# Reading an antibody interface with arsenate reductase

The target is arsenate reductase from Flavobacteriales.

Target sequence: MIKVLHNNACSKSRAILEHLDENNVHFEIIDFIENPLSETELRTVVKKLNTDVKDLIRKNDPLFREKYCDKEYTEDEWIKILLESPSLMQRPILIKGSVAMIGRPIENVRFFIEK

Starting Fv, with VH and VL each numbered sequentially: VH: EVQLVESGGGLVQPGGSLRLSCAASGFTFSDFSMNWVRQAPGKGLEWVGEIENFIAVITTHYAESVKGRFTISRDDSKNSLYLQMNSLKTEDTAVYYCARLPNYNVTYPSPGLRETPWGQGTTVTVSS VL: DIVMTQTPLSLSVTPGQPASISCKSSQSLLRSNGKNYLNWVLQKPGQSPQRLIYEASNRDSGVPDRFSGSGSGTDFTLKISRVEAEDVGVYYCMQSKTLPTFGQGTKLEIK

Modelled complex:
């Protein structure tokens, strides 16, 4: 089963969900905006993604541009920012066992579900 | 076929302890939150607690009536759910079900994940 | 904790007649995704509970068309258009917006 961190308001993920359905992949969508992740859960997602936390920030978000784009933050500071402002986090995030990926572009998603 | 089978019920005196087990099959147990629900004789259903394994983060929640006395655990390698009941009271007399209930965090389960299986129940009687 | 209140607690129905069960929640069960996290569960005599309706109005697979759910927010209704003998049992509403809670149950009997 794949767990998909997303929010329900976004129609952009429809192509990914249709692709999962077409391949008979069992999945769940977890709305992390309505039900925010705990600090432990967020750090676990970052570890599964194997990425720097700063690369999870949606840099086109108005809040990022207003408050955060011209400053340097530690990993722990970025974690706190994401816990306070979940809307800044990139989505969708696909989680399969010990690994995760950002669900863009769709070509990478196809490779991820084959494993 | 998805199945849940409870065991370990029996007669115990007030203040005693009992451990219930639930064996799961037919689904990837580690992917799901699991729940205990009980039903006292002639009464309705009462949620007892849950245990979630979200991305290797284990979280438990309990009804206020059992908090501090009951402990839910799981062994994903054995597809097994457990309920340790301590300091038992006569009010704990019930049939205990394990169940896979809808997760409040999930906004869309794919069609193959919509099932909400319940076990057959195991009876616990707390009486002197 | 979201409190679920069912009415009536007992219902006796002539076969072929309709039945209606009301469920009220102490808080709205509607989320921003437009879905109501309300379930209807049936426990037939001597059996384990089984879900009939999810998201207030969606029938589970294999549930007959005579069962329908409606409502939103805090007020929900389960209707059986024509009660059959196999429909006897206790009906519970259950919210899944937070940690689950059940209504008191409605016992349906045949006259």
């Amino acid at each position: 089963m794949i767990k998909v961190l997303h929010n329900n308001a976004c129609s952009k993920s429809r192509a990914i969900l249709e692709h999962l359905d077409e391949n008979n992949v069992h999945f769940e969508i977890i709305d992390f905006i309505e039900n925010p992740l705990s600090e432990t859960e967020l750090r676990t997602v970052v570890k599964k993604l194997n990425t720097d936390v700063k690369d999870l920030i949606r840099k086109n978000d108005p809040l990022f541009r207003e408050k955060y784009c011209d400053k340097e933050y530690t990993e722990d500071e970025w974690i706190k920012i994401l816990l306070e402002s979940p809307s800044l986090m990139q989505r969708p995030i696909l989680i399969k066992g010990s690994v995760a990926m950002i669900g863009r572009p769709i070509e990478n998603v196809r490779f991820f579900i084959e494993k | 076929e998805v199945q849940l089978v409870e065991s370990g019920g029996g007669l115990v005196q007030p203040g005693g302890s009992l451990r219930l087990s639930c064996a799961a099959s037919g689904f990837t147990f580690s992917d799901f939150s699991m729940n205990w629900v009980r039903q006292a004789p002639g009464k309705g259903l009462e949620w007892v607690g849950e245990i979630e394994n979200f991305i290797a983060v284990i979280t438990t929640h309990y009804a206020e009536s059992v908090k501090g006395r009951f402990t839910i655990s799981r062994d994903d390698s054995k597809n097994s759910l457990y309920l340790q009941m301590n300091s038992l009271k006569t009010e704990d007399t019930a049939v205990y079900y394990c169940a896979r209930l809808p997760n409040y965090n999930v906004t869309y389960p794919s069609p193959g994940l919509r099932e909400t299986p319940w076990g057959q129940g195991t009876t616990v009687t707390v009486s002197s | 904790d979201i409190v679920m209140t069912q009415t009536p607690l007992s219902l006796s129905v002539t076969p072929g007649q309709p039945a209606s069960i009301s469920c009220k929640s102490s808080q709205s069960l509607l989320r921003s995704n437009g879905k109501n996290y309300l379930n209807w569960v049936l426990q037939k005599p001597g059996q384990s509970p089984q879900r009939l309706i999810y998201e207030a109005s969606n029938r589970d697979s294999g549930v007959p068309d005579r069962f329908s759910g409606s409502g939103s927010g805090t007020d929900f209704t389960l209707k059986i258009s024509r009660v059959e003998a196999e429909d006897v049992g206790v009906y519970y509403c259950m919210q899944s917006k937070t940690l689950p809670t059940f209504g008191q149950g409605t016992k349906l009997e045949i006259k």

Every structure and binding outcome here comes from prediction, and none has been measured.

## CDR-H3 beside target F27

Would VH P109V disrupt binding to the target?

Result: No, it is predicted to enhance binding greatly, and this mutant becomes the template, the design on which further mutations are made. The proline only grazes target F27, and the valine only grazes target F27 and E28. Nearby, VH S110 shifts its packing from target F27 to H26, and VH L113 loses contact with F27. VL R31 also loses a hydrogen bond to target N35.

These contacts do not explain so large a gain. However, the flanking VH Y108 and S110 pair their backbones with a target strand, and valine favors strand geometry while proline often interrupts it. The mutation may help the loop hold that shape.

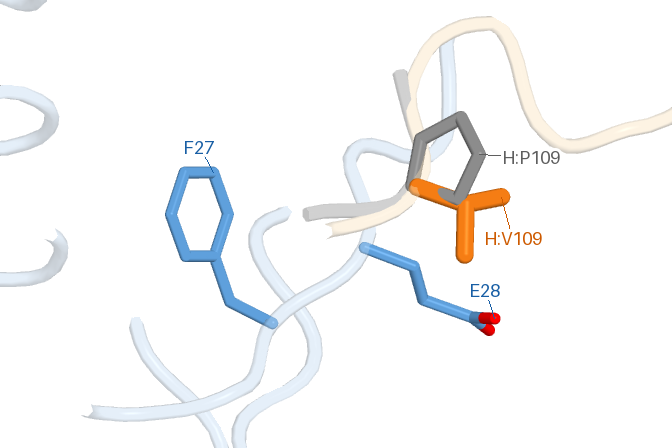
VH P109V beside target F27 and E28, with the old side chain in gray, the new one in orange and target residues in blue. The close-ups each come from a single predicted structure, whose polar contacts are dashed; the discussion ignores those that don't recur across predictions.

## CDR-H2 against target I30

True or false: VH F54Y makes the antibody a weaker binder.

Result: False; predicted binding barely shifts, and the template keeps phenylalanine. VH F54 lies against target K3, L5, I30, L37 and E41. Tyrosine retains the packing with I30 and forms a hydrogen bond to E41, while VH I55 loses touch with target T44. The new polar bond may roughly offset the lost packing.

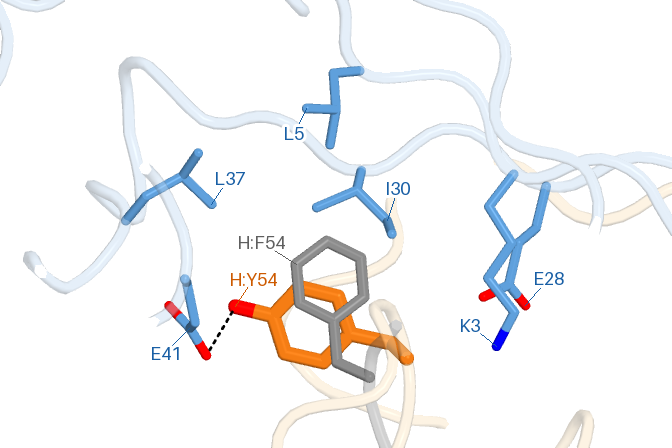
VH F54Y among target K3, L5, I30, L37 and E41.

Would VH F54L be considered an affinity-maturing change?

Result: Yes, it improves predicted affinity, and L54 joins V109 in the VH template. Of the ring's packing partners, leucine keeps only target I30, and VH I55 again leaves target T44. In exchange, the backbones of VH L54 and N53 form hydrogen bonds to target K3, and the backbone of VH Y104 bonds to target N35. A smaller hydrophobic side chain may let the loops settle in a way that neither aromatic ring allows.

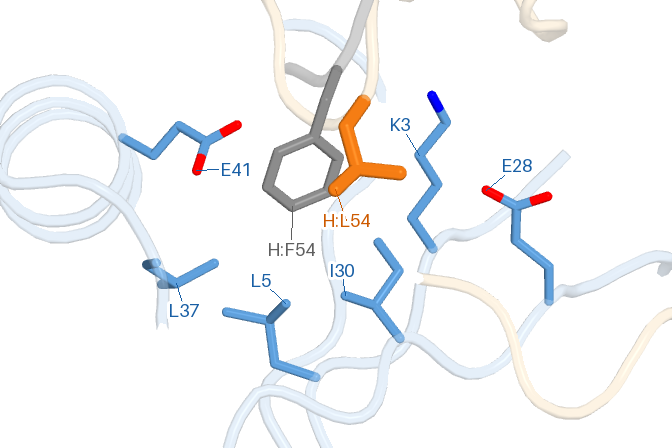
VH F54L among target K3, L5, I30, L37 and E41.

## Along the target strand and N-terminus

Would VH T107Q disrupt binding?

Result: Yes, predicted binding weakens, so threonine stays. Both residues pair their backbone with target I29 and touch target D31. Glutamine adds packing against I29 and a hydrogen bond to target N8, so the contacts alone do not explain the loss. Perhaps a long, flexible side chain supports the extended backbone less well than threonine, which branches at its beta carbon.

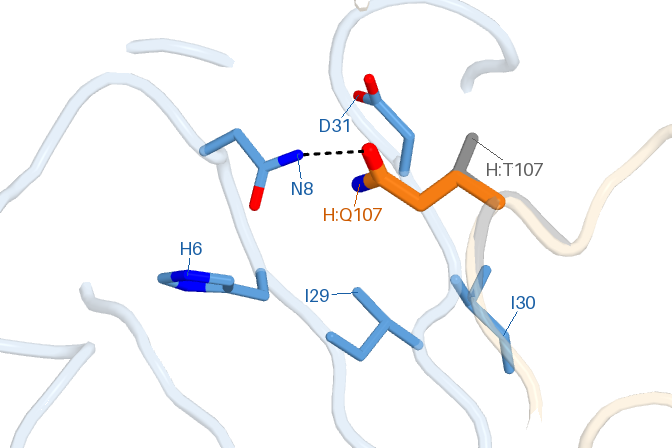
VH T107Q near target N8, I29 and D31.

True or false: VH V106N weakens the antibody's hold on the target.

Result: True, binding is predicted to become far weaker, and the template keeps valine. VH V106 rests against target E28, and asparagine replaces that packing with a hydrogen bond to the same residue. An amide must shed water to enter an interface, and the new bond may not repay that cost. Asparagine is also less inclined than valine to form a strand.

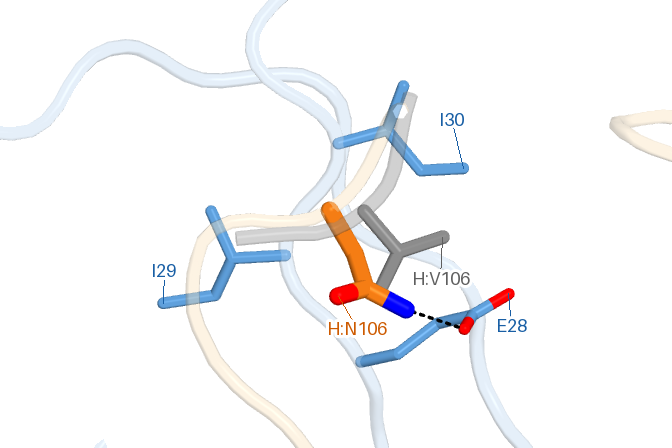
VH V106N alongside target E28, I29 and I30.

Would VH D31W, in CDR-H1, count as affinity maturation?

Result: No, computed affinity stays flat, and the template is unchanged. Aspartate touches target M1, and the much larger tryptophan finds no further partner. Elsewhere, VH I55 trades target E41 for L5, L37 and V45, while VH V57 loses target T44. Neither the added bulk nor this rearrangement brings an evident net benefit.

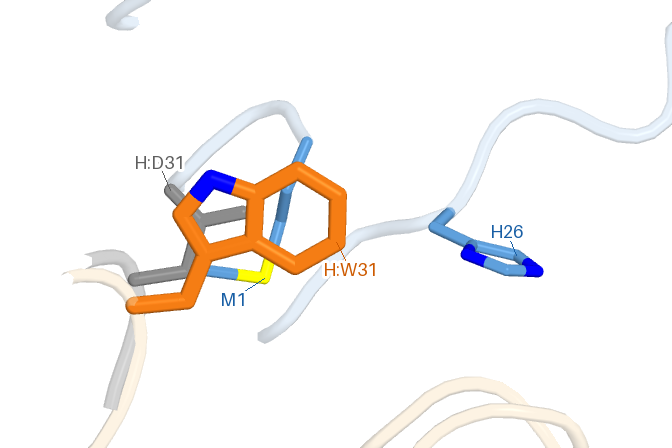
VH D31W near target M1 and H26.

Would VH S110H disrupt binding to the target?

Result: Yes, modelled binding suffers, and serine is retained. VH S110 holds the backbone of target F27 through both its own backbone and its hydroxyl, while leaning on target H26. Histidine keeps the backbone pairing and the H26 contact and adds packing against F27, but the side-chain hydrogen bond disappears. A small, well-placed hydroxyl seems to be worth more here than extra surface.

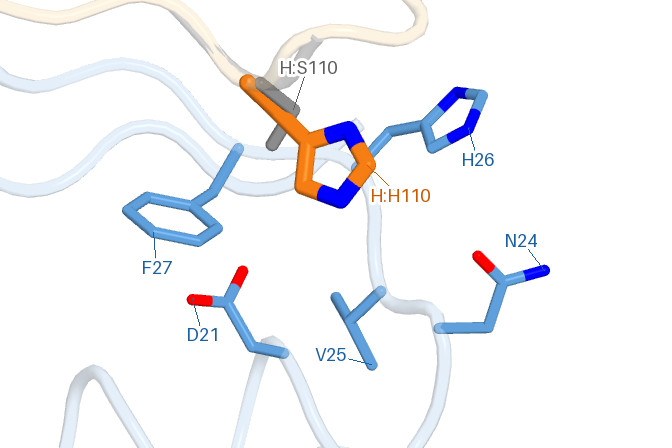
VH S110H beside target V25, H26 and F27.

True or false: VH Y108I makes a weaker binder.

Result: True, and the predicted loss is large, so tyrosine stays. VH Y108 lies across target F27 and I29. Isoleucine preserves the packing and backbone pairing with I29 but exchanges F27 for target N8. VH S110 picks up contact with F27, apparently without making good the loss. Since isoleucine suits strands well, the likelier problem is the missing broad aromatic face.

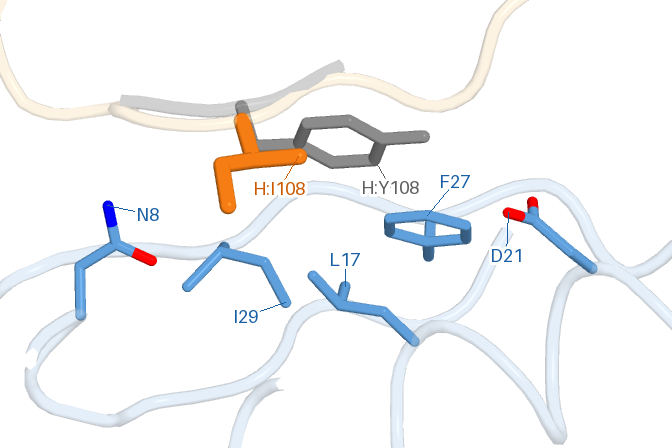
VH Y108I among target N8, L17, D21, F27 and I29.

Would VH D31F be an affinity-maturing mutation?

Result: No, predicted affinity is about the same, and the template keeps aspartate. Where aspartate touches target M1, phenylalanine also reaches I2, K3 and E28, and its backbone bonds to K3. New contacts also form between VH T28 and target M1, VH V109 and target E28, and VH L113 and target F27. The contacts do not explain the flat outcome, a reminder that a busier interface need not be a better one.

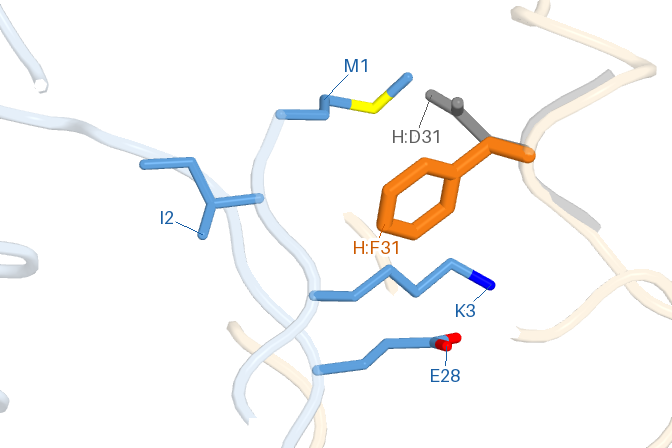
VH D31F beside target M1, I2, K3 and E28.

Would VH L113H interfere with binding?

Result: Yes, binding is expected to weaken, and leucine remains. Both side chains sit against target M1 and H26, and histidine adds a hydrogen bond to H26. Meanwhile, VH S110 moves its packing from target H26 to F27, and VH N53 loses its backbone bond to target K3. Those shifts, or the cost of taking a polar ring out of water, may outweigh the added bond.

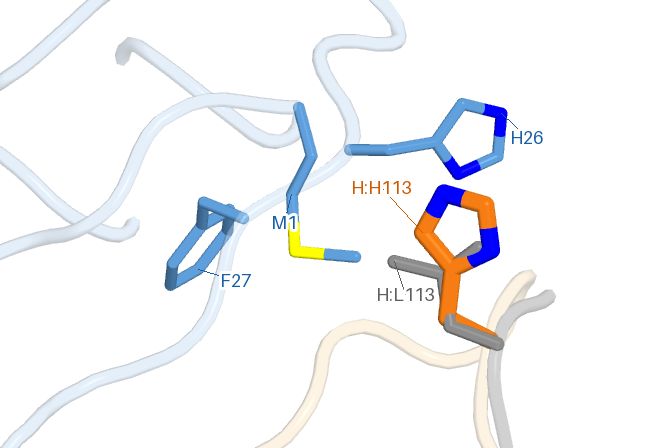
VH L113H next to target M1, H26 and F27.

True or false: VH T107V weakens binding to the target.

Result: False; computed binding hardly moves, and the template stays as it is. Valine keeps threonine's backbone pairing with target I29 and its contact with target D31, and adds packing against I29. The side chains have nearly the same shape, which suggests that the hydroxyl is dispensable at this position.

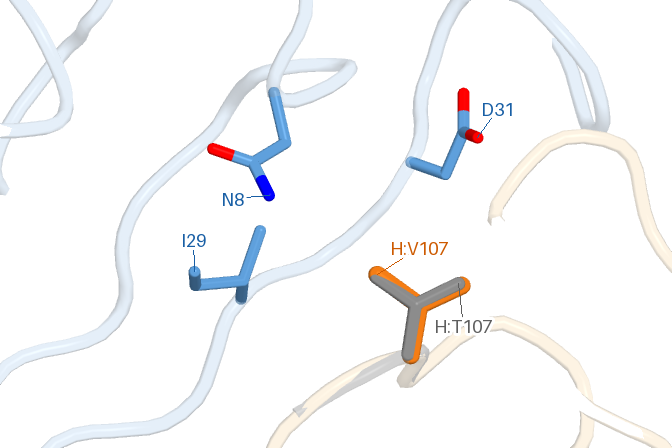
VH T107V near target N8, I29 and D31.

## CDR-H2 and CDR-H1 around target K3

Would VH N53S be considered affinity-maturing?

Result: No, modelled affinity stays level, so asparagine is kept. VH N53 bonds to target K3 through its backbone, and serine does the same. Because that bond does not use the VH side chain, shortening it plausibly changes little.

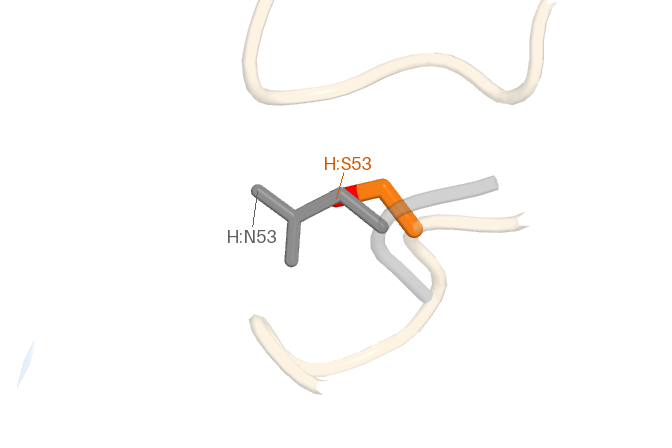
VH N53S, with no target residue close enough to be drawn.

Would VH D31N disrupt binding?

Result: No, predicted binding looks undisturbed, and the mutation is not carried forward. Asparagine removes the negative charge and preserves the contact with target M1, while VH I55 exchanges target E41 for L37 and V45. With aspartate, asparagine, phenylalanine and tryptophan all faring alike, neither charge nor size appears decisive at VH position 31.

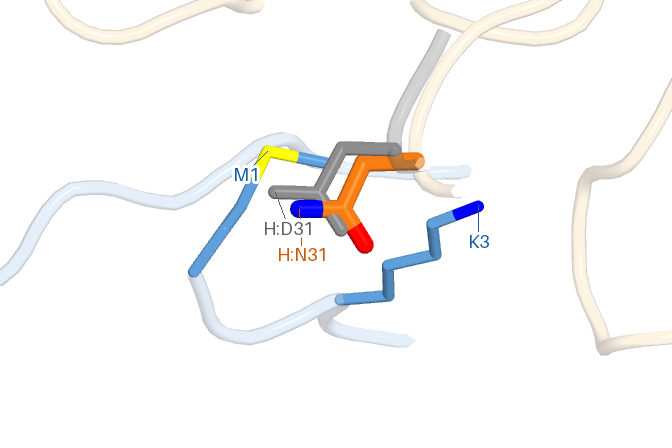
VH D31N beside target M1 and K3.

## From target I29 toward the E41 helix

True or false: VH T107I makes the antibody a weaker binder.

Result: False; its predicted binding barely changes, and the template retains threonine. Like valine, isoleucine maintains the backbone pairing with target I29 and the contact with target D31, and also nestles against I29. Threonine, valine and isoleucine are all beta-branched and fare alike, whereas glutamine fares worse. The pattern suggests that branching near the backbone matters more here than polarity.

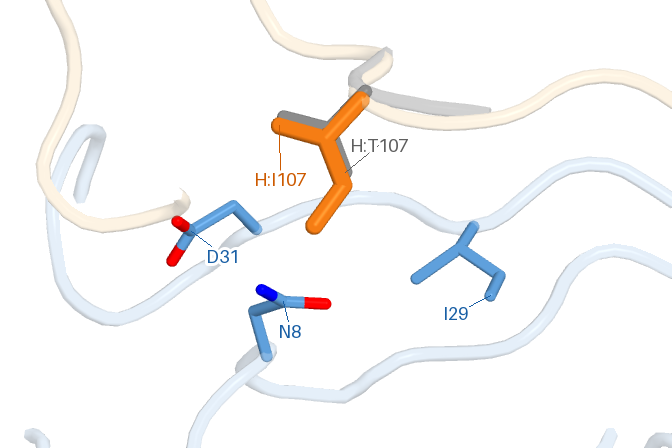
VH T107I near target N8, I29 and D31.

Would VL R31K, in CDR-L1, mature affinity?

Result: No, expected affinity stays flat, and arginine remains. In the template, VL R31 rests against target E34, and lysine takes over that contact with the same positive charge. VH I55 again trades target E41 for L5, L37 and V45. Either basic side chain seems to suit this acidic spot on the target loop.

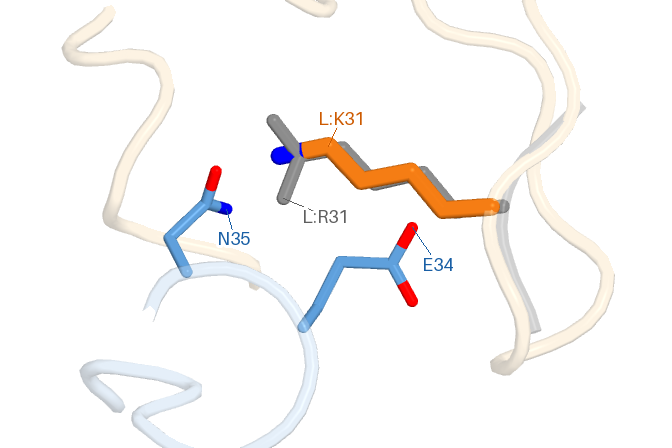
VL R31K beside target E34 and N35.

Would VH N105R disrupt binding to the target?

Result: No, it enhances predicted binding, and the mutation enters the template. VH N105 pairs its backbone with target D31. Arginine keeps that pairing, runs along target N35 and forms a salt bridge with target E41. VH I55 gains contact with target L37 and V45, while the backbone bonds from VH N53 to target K3 and from VH Y104 to target N35 are lost.

The salt bridge is the likeliest source of the gain, since similar VH I55 contacts appear in mutants that bring no benefit. Target E41 also lies near VH E52, so the added positive charge may ease the repulsion between them.

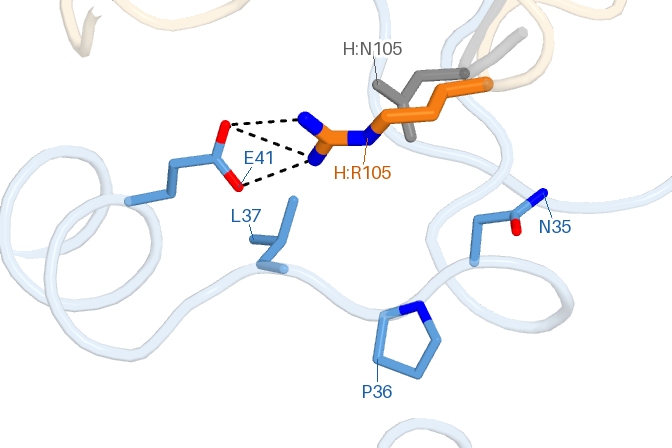
VH N105R among target N35, P36, L37 and E41.

## The whole interface

The best design of the series carries VH F54L, N105R and P109V. It is predicted to bind far better than the starting Fv, and its interface is modelled with confidence.

Final Fv: VH: EVQLVESGGGLVQPGGSLRLSCAASGFTFSDFSMNWVRQAPGKGLEWVGEIENLIAVITTHYAESVKGRFTISRDDSKNSLYLQMNSLKTEDTAVYYCARLPNYRVTYVSPGLRETPWGQGTTVTVSS VL: DIVMTQTPLSLSVTPGQPASISCKSSQSLLRSNGKNYLNWVLQKPGQSPQRLIYEASNRDSGVPDRFSGSGSGTDFTLKISRVEAEDVGVYYCMQSKTLPTFGQGTKLEIK

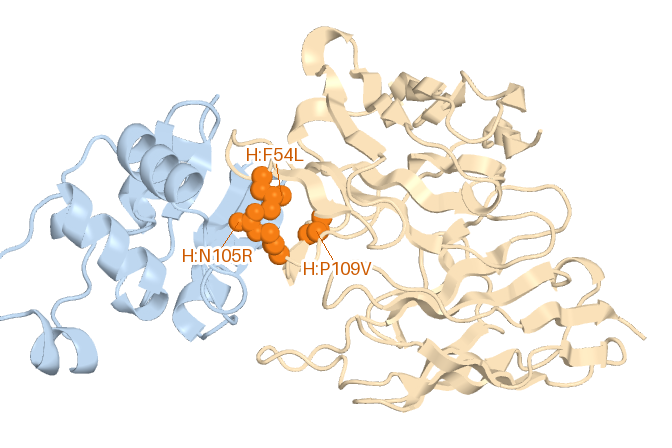
The whole final complex, with the target in pale blue, the antibody in pale orange and the changed side chains VH L54, R105 and V109 as orange spheres.

What does this target want from a binder? Above all, the predictions favor a CDR-H3 whose backbone pairs with target F27, I29 and D31. Along that stretch of VH, they favor valine at 106 and 109, a beta-branched residue at 107, the tyrosine ring at 108 and serine's small hydroxyl at 110. At either end, VH R105 supplies a long, positive side chain for target E41, and VH L113 offers a nonpolar surface to target M1 and H26.

In CDR-H2, the predictions prefer leucine to an aromatic ring at VH 54, against target I30, while VH I55 and V57 meet the target helix. There is more freedom at VH 31, VH 53 accepts serine, and either arginine or lysine serves at VL 31.

The choices to avoid, by these predictions, are proline at VH 109, asparagine at 106, isoleucine at 108 and, less severely, glutamine at 107 or histidine at 110 or 113. Several of these add a hydrogen bond and still fare worse, so preserving the shape and packing of the paired loop appears to matter more than collecting extra contacts.